The target was a DUF4864 domain-containing protein from Rhodobacterales. Its binding site combined a largely hydrophobic helical surface with neighboring strands bearing aromatic and charged side chains.

Target sequence: MRSLLVTACLLSFAPVLSAQEAGDRAAIEAVIADQLADFTARDIAGAWDHASRAIRGIFGTPERFGAMVQGGYPMVWDNRNARFLDLREEGGRLRQRVAVTGPDGRDWVLDYEMIEQEDGWKINGVWILPPMEGMV

The starting design, an 81-residue minibinder: QEEEDEEVNEAVRRLIEFVKNFFDYHFGDGEPGRDHPQARYALEIFRKIAEQLAEQYKNRDPEIYEKLQRLVEEIEKILKQ

Co-folded model of the target and the binder:
């Protein structure tokens, strides 16, 4: 006799945010949205201002930073339709997933590491996530 | 000075992780439709950054120096293909 599989479908719910977490989410979304707009406007100095101290240390100049994004991250350089997904804490840092549409019309999910510095929230890294495969 | 060294060390570790993610995405097996010429341009930038950092750490931190040299070698292999 084969077991009946009873699957309870529960919608994933975003965690309930405190007032501090809601304020942080809004600030983080504003920083990411502004940098994405800076790239499409070719305002590399503006995009650079959102980078953390560590990222600025890696690239040294806005020009190197912009060239790296242009060459390696076309979905950021020519982004469209940014949508903010889950925000989570990981190792004392906040991580924001962002979906974007790239210039080829393809959707991408990017993982932003956010760090709070003395002058506000900064982008400390962006990772391209693998595409989600179909699940059975 | 000690804070500056620690920030630079963190930046180097992050560079290595960042380039690994970039490699896995742009040059990993089986990813259809990748734009290799644009990715190669970005790899040239990463190679130059890694080379400059390696020279900086050559006599300061042998573990970081070795990791950066490995990264440069891996990038150069991709660029020669």

The binder's first helix lay against target residues including Ile58, Tyr73 and Trp127, while its second covered the target's Phe59, Met68 and Gly71. All structures and effects described here were predicted by computation, and none was checked by experiment. Each trial made replacements in the working design, the best binder so far, and was judged against it.

## Trial 1: Leu15 and Asn21

Changing leucine 15 to isoleucine and asparagine 21 to isoleucine decreased predicted affinity. Leu15 had rested on target Ile58, while Asn21 had touched target Trp127 and hydrogen-bonded to the backbone of target Ile128. An isoleucine side chain cannot form that bond, a possible explanation, but the variant could not be placed reliably.

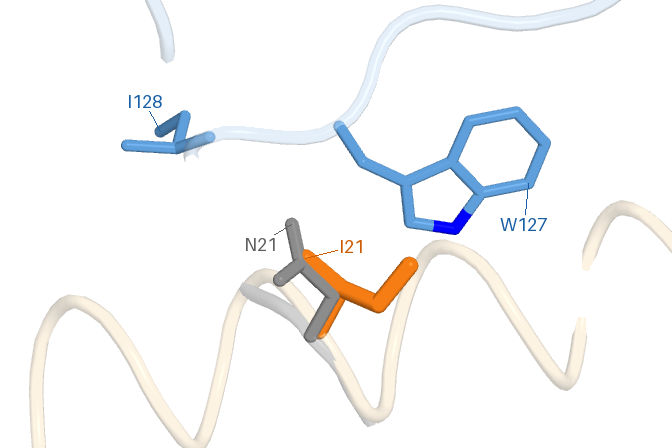
Asparagine 21 to isoleucine, overlaid on the earlier pose near target Trp127 and Ile128, with the old side chain gray, the new orange and target residues blue. The close-ups each come from a single predicted structure, whose polar contacts are dashed; the description keeps to bonds found in a majority of the models.

## Trial 2: Asn21

Asparagine 21 to lysine was disfavored by the calculation. The new pose was uncertain, but a long, charged side chain may have fitted less well than a compact amide beside target Trp127 and Ile128.

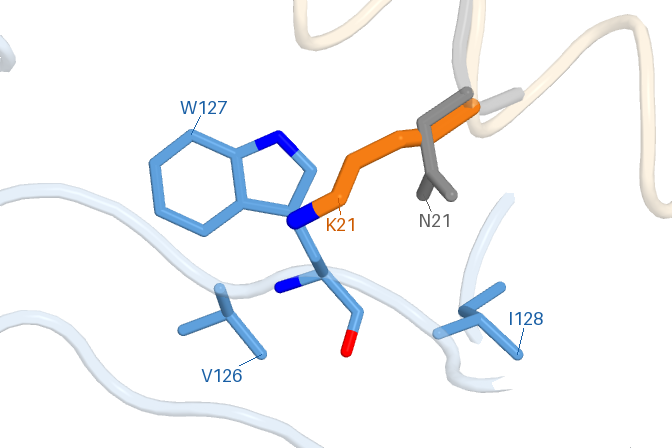
Asparagine 21 to lysine, overlaid near target Val126, Trp127 and Ile128.

## Trial 3: Glu31 and Tyr41

Glutamate 31 to methionine with tyrosine 41 to leucine left predicted affinity about the same. Met31, in a binder loop, gained packing against target Trp108, while Leu41 lost the tyrosine's faint contact with target Ala67. Neither replacement was kept.

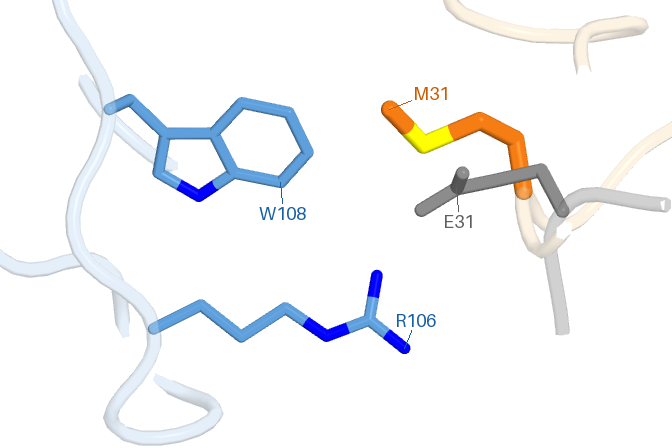
Glutamate 31 to methionine, overlaid near target Arg106 and Trp108.

## Trial 4: Glu7 and Glu10

The calculation was indifferent to glutamate 7 to glutamine with glutamate 10 to arginine. The glutamates had formed salt bridges with target Arg53 and Arg93, respectively. Those bridges may have contributed little, although the variant's placement was uncertain. Both glutamates stayed.

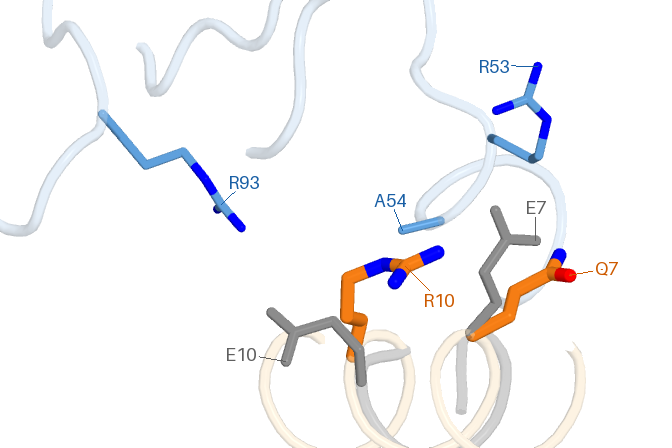
Glutamate 7 to glutamine and glutamate 10 to arginine, near target Arg53 and Arg93.

## Trial 5: Glu17 and Ile49

Glutamate 17 to arginine with isoleucine 49 to threonine was expected to reduce affinity. Glu17 had only grazed target Trp127, whereas Ile49 had packed against target Ile58 and Phe59. A smaller, polar threonine may have suited that hydrophobic patch poorly, but no dependable pose emerged and the two effects could not be separated.

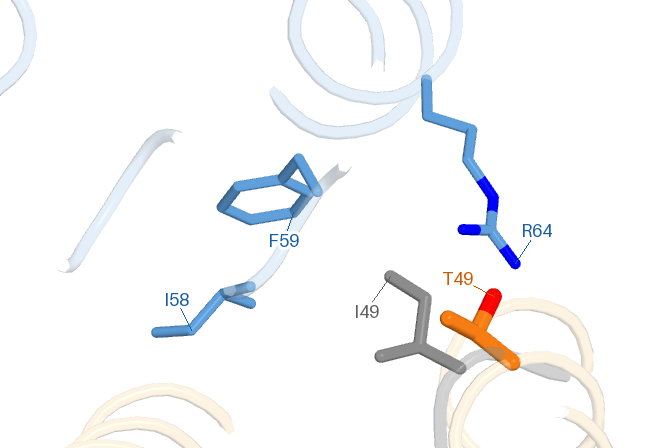
Isoleucine 49 to threonine, overlaid near target Ile58, Phe59 and Arg64.

## Trial 6: Phe18 and Phe46

Predicted affinity held steady with phenylalanine 18 to methionine and phenylalanine 46 to methionine. Position 18 traded packing against target Met68 and Val126 for light, scattered contacts, while position 46 kept target Met68 but lost Phe59. Flexible hydrophobic chains apparently could stand in for the rings, though the pair was not adopted.

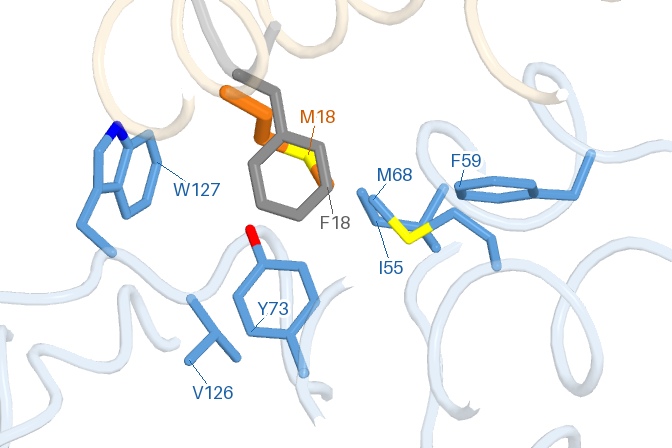
Phenylalanine 18 to methionine, near target Ile55, Met68, Val126 and Trp127.

## Trial 7: Ala39 and Phe46

Alanine 39 to methionine with phenylalanine 46 to alanine made little predicted difference. Position 39, previously just brushing target Gly71, formed a backbone-to-backbone hydrogen bond with it. Ala46 scarcely reached target Met68, and binder Asn21 lost its bond to target Ile128. Gains and losses may have canceled, and the working design stood.

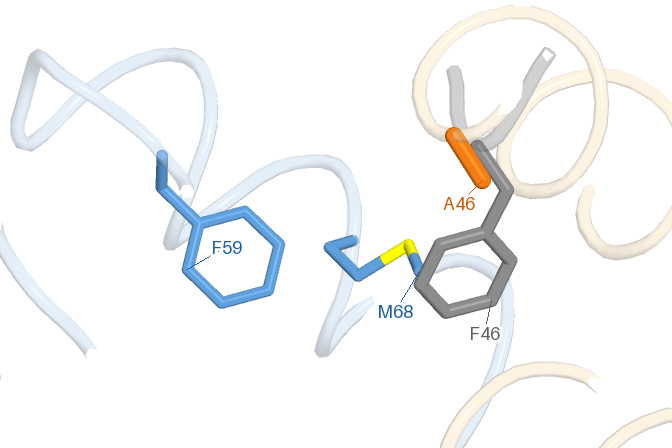
Phenylalanine 46 to alanine, near target Phe59 and Met68.

## Trial 8: Glu10

Glutamate 10 to aspartate was essentially neutral in the calculation and was not kept. The shorter side chain lost the salt bridge to target Arg93, suggesting that this pairing mattered little in this design.

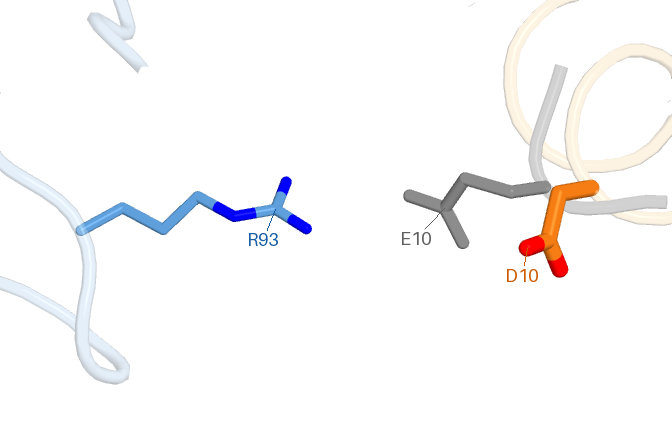
Glutamate 10 to aspartate, near target Arg93.

## Trial 9: Arg14 and Phe18

Predicted affinity decreased with arginine 14 to tryptophan and phenylalanine 18 to tyrosine. Arg14 had paired with target Glu113 and leaned on Trp127, while Phe18 had hydrophobic neighbors. A bulky indole or a buried hydroxyl could have been costly, but without a trustworthy pose the cause remained open.

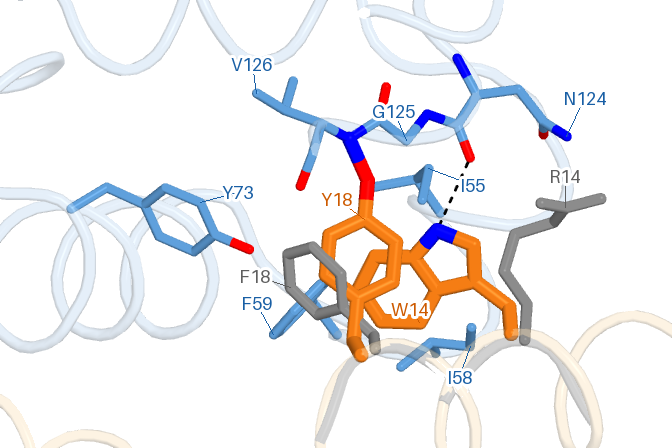
Arginine 14 to tryptophan and phenylalanine 18 to tyrosine, near target Ile55, Ile58 and Val126.

## Trial 10: Leu15 and Tyr25

Leucine 15 to arginine with tyrosine 25 to isoleucine was disfavored by the calculation. Leu15 had touched target Ile58, and Tyr25 had covered target Trp108 and Ile128. Adding charge beside a nonpolar surface or removing the broad ring may have hurt, though the new geometry was unresolved.

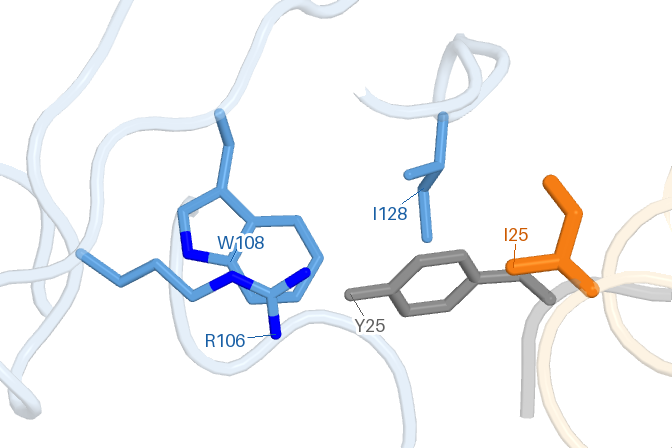
Tyrosine 25 to isoleucine, overlaid near target Trp108 and Ile128.

## Trial 11: Leu15

Alone, leucine 15 to isoleucine barely altered predicted affinity, although contact with target Ile58 became lighter. This pointed to the Asn21 replacement as the likelier liability in trial 1. Leucine was retained.

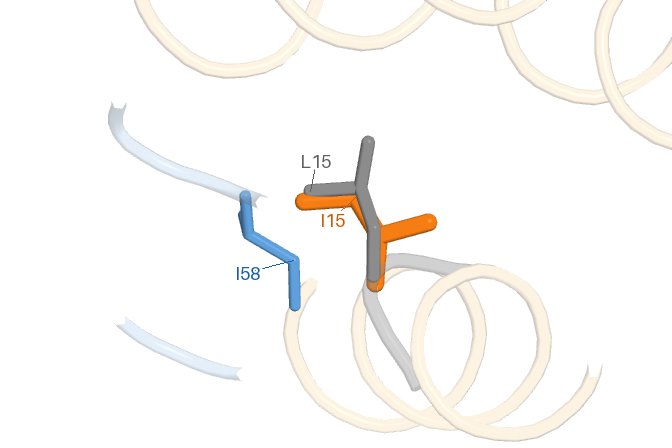
Leucine 15 to isoleucine, near target Ile58.

## Trial 12: Phe18 and Phe22

Phenylalanine 18 to methionine with phenylalanine 22 to leucine was expected to enhance affinity. Position 18 shifted from target Met68 and Val126 to Ile55, Gly125 and Trp127, while Leu22 preserved packing against target Gly72 and Tyr73. Slimmer side chains may have let the first helix settle better, though neither could be credited alone. Both entered the working design.

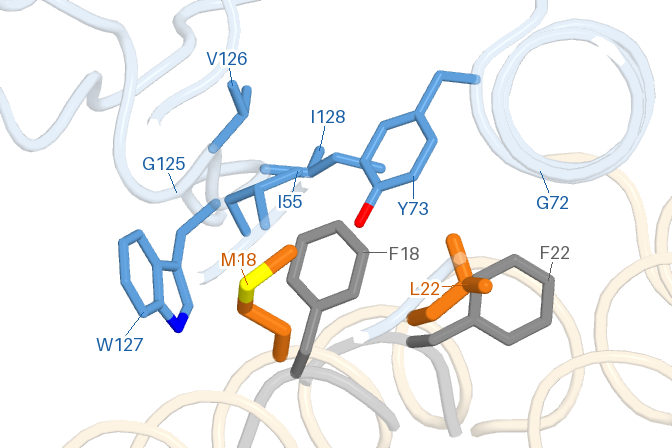
Phenylalanine 18 to methionine and phenylalanine 22 to leucine, near target Ile55, Tyr73 and Trp127.

## Trial 13: Arg14

With arginine 14 to leucine, predicted affinity increased greatly. Arginine had formed a salt bridge with target Glu113 and a hydrogen bond to the backbone of target Asn124, but sat near the target's positively charged Arg93. Leucine instead packed against target Ile58, Asn124 and Trp127.

Binder Arg13 took over the bridge to Glu113 and binder Glu10 bonded to Asn124, although binder Met18 lost its packing against Trp127. The gain plausibly came from exchanging repulsion for hydrophobic contact while neighbors satisfied the polar groups. Leu14 was carried forward.

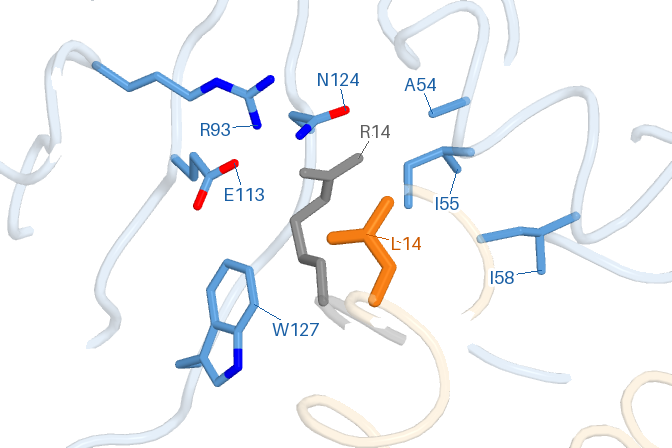
Arginine 14 to leucine, near target Ile58, Arg93, Glu113, Asn124 and Trp127.

## Trial 14: Gln52

Glutamine 52 to serine had no appreciable effect on predicted affinity. Shortening this second-helix side chain removed a hydrogen bond to target Arg64, which therefore seemed dispensable. Glutamine stayed.

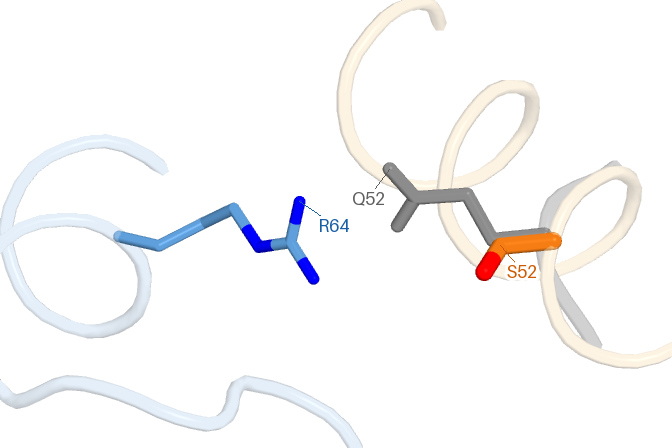
Glutamine 52 to serine, near target Arg64.

## Trial 15: Glu10

Glutamate 10 to aspartate, made in the current working design, was expected to reduce affinity. Both residues paired with target Arg93, bonded to target Asn124 and lay near the like-charged target Glu113, so the contacts did not explain the decrease. The contrast with trial 8 suggested that side-chain length mattered more once the surroundings had changed.

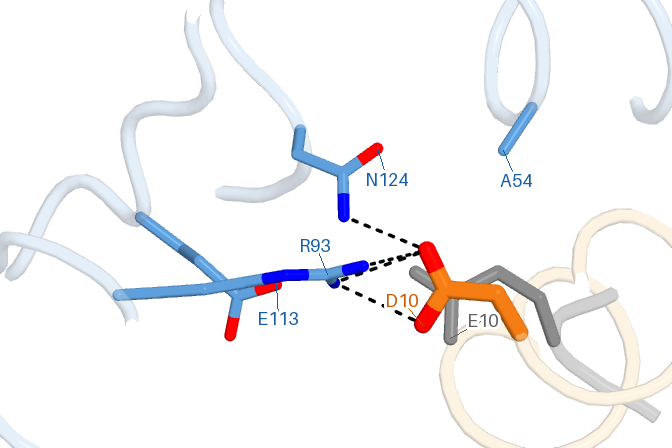
Glutamate 10 to aspartate, near target Arg93, Glu113 and Asn124.

## Trial 16: Leu22 and Ile45

The calculation disfavored leucine 22 to tyrosine with isoleucine 45 to methionine. Tyr22 added a hydrogen bond to the backbone of target Gly72 and contact with Ile128, while Met45 kept target Ala67 and Met68 but lost Phe59 and Arg64. Other contacts shifted too, including loss of the backbone bond between binder Ala39 and target Gly71. The losses may have outweighed the gains.

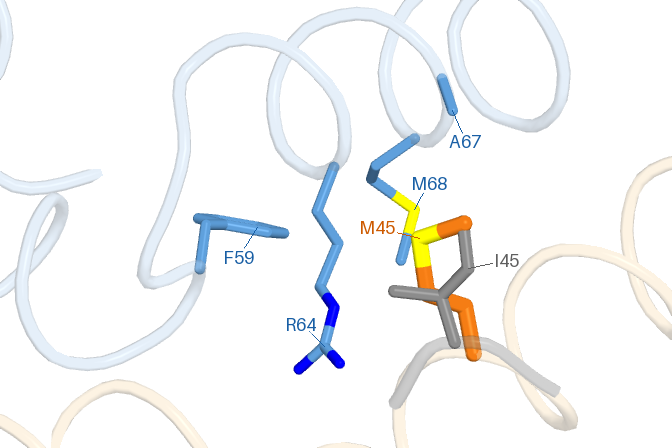
Isoleucine 45 to methionine, near target Phe59, Arg64, Ala67 and Met68.

## Trial 17: Ala11 and Gln38

Alanine 11 to lysine with glutamine 38 to lysine was favored by the calculation. Lys11 kept alanine's contact with target Ile58 and also reached Gly57, perhaps using its long hydrocarbon stem. Lys38 rested on target Gly71 as glutamine had, while binder Ala39 lost its backbone bond there. Their contributions were not separated, and both joined the working design.

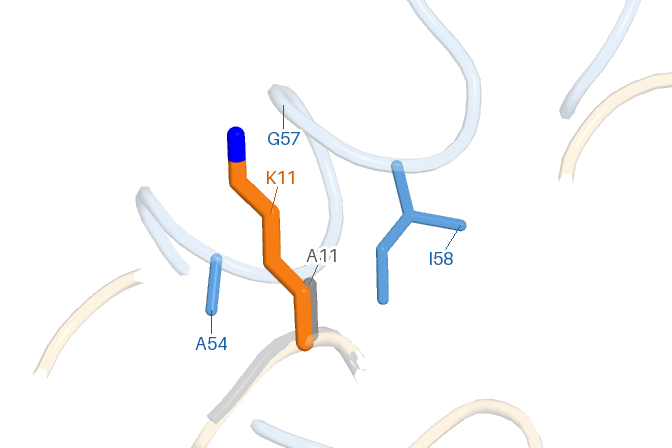
Alanine 11 to lysine, near target Ala54, Gly57 and Ile58.

## Trial 18: Lys11 and Lys38

Lysine 11 to isoleucine with lysine 38 to arginine decreased predicted affinity. Ile11 touched target Ile58 but no longer Gly57, while Arg38 stayed on target Gly71 and added a hydrogen bond to the backbone of Gln70. Lost reach or charge at position 11 may have mattered, but either replacement could have been responsible.

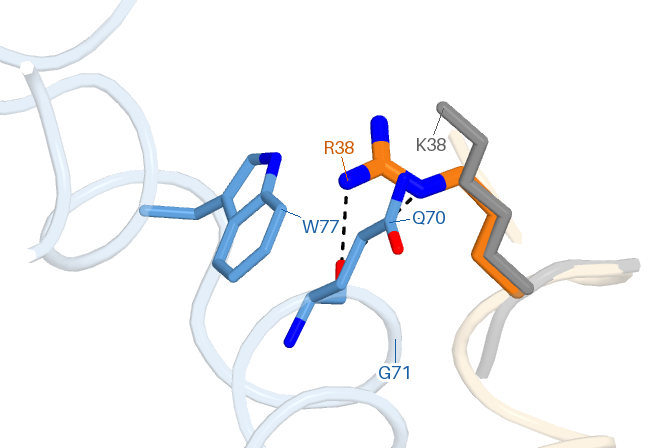
Lysine 38 to arginine, near target Gln70, Gly71 and Trp77.

## Trial 19: Leu22

Leucine 22 to valine left predicted affinity roughly unchanged. Valine maintained packing against target Gly72 and Tyr73, suggesting that a smaller aliphatic group sufficed. Elsewhere, binder His26 gained contact with target Pro74, and binder Leu15 lost its packing against target Ile58. Leu22 remained.

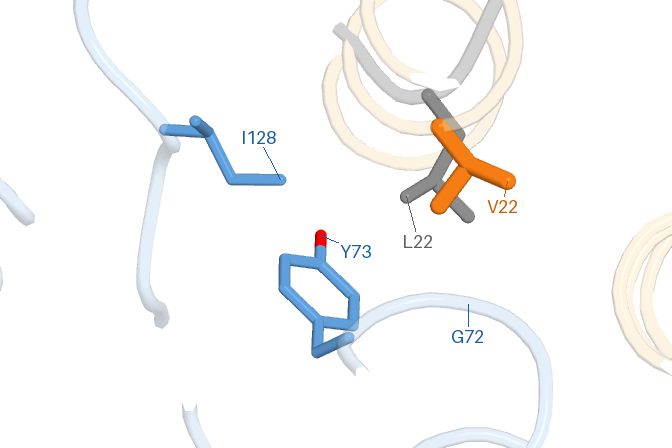
Leucine 22 to valine, near target Gly72, Tyr73 and Ile128.

## What the predictions favored

The best design came from trial 17 and carried Lys11, Leu14, Met18, Leu22 and Lys38. It was strongly favored over the start, with a confidently modelled interface.

Final sequence: QEEEDEEVNEKVRLLIEMVKNLFDYHFGDGEPGRDHPKARYALEIFRKIAEQLAEQYKNRDPEIYEKLQRLVEEIEKILKQ

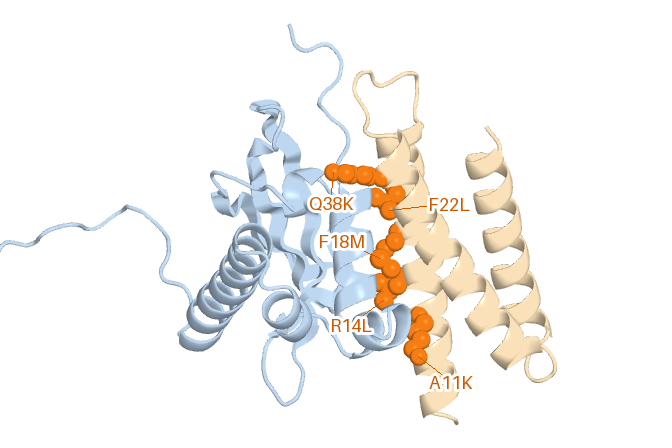
The final complex, with the target pale blue, the binder pale orange and replaced side chains as orange spheres.

Above all, the predictions favored leucine over arginine at binder position 14, between target Ile58 and Trp127. They also preferred two binder pairs: the nonaromatic, hydrophobic Met18 and Leu22, with valine tolerated at 22, and the long-chained Lys11 and Lys38. Hydrophobic Ile45, Phe46 and Ile49 covered the patch around target Phe59, and the Tyr25 ring met target Trp108. Polar support came from Glu10 facing target Arg93, Arg13 facing target Glu113, and the Asn21 amide facing the target backbone at Ile128.

The calculations argued against lysine at binder position 21 and, in the later design, aspartate at 10. Paired replacements suggested, less firmly, avoiding charge at 15, polarity at 49, loss of the ring at 25, tryptophan at 14 and tyrosine at 18 or 22.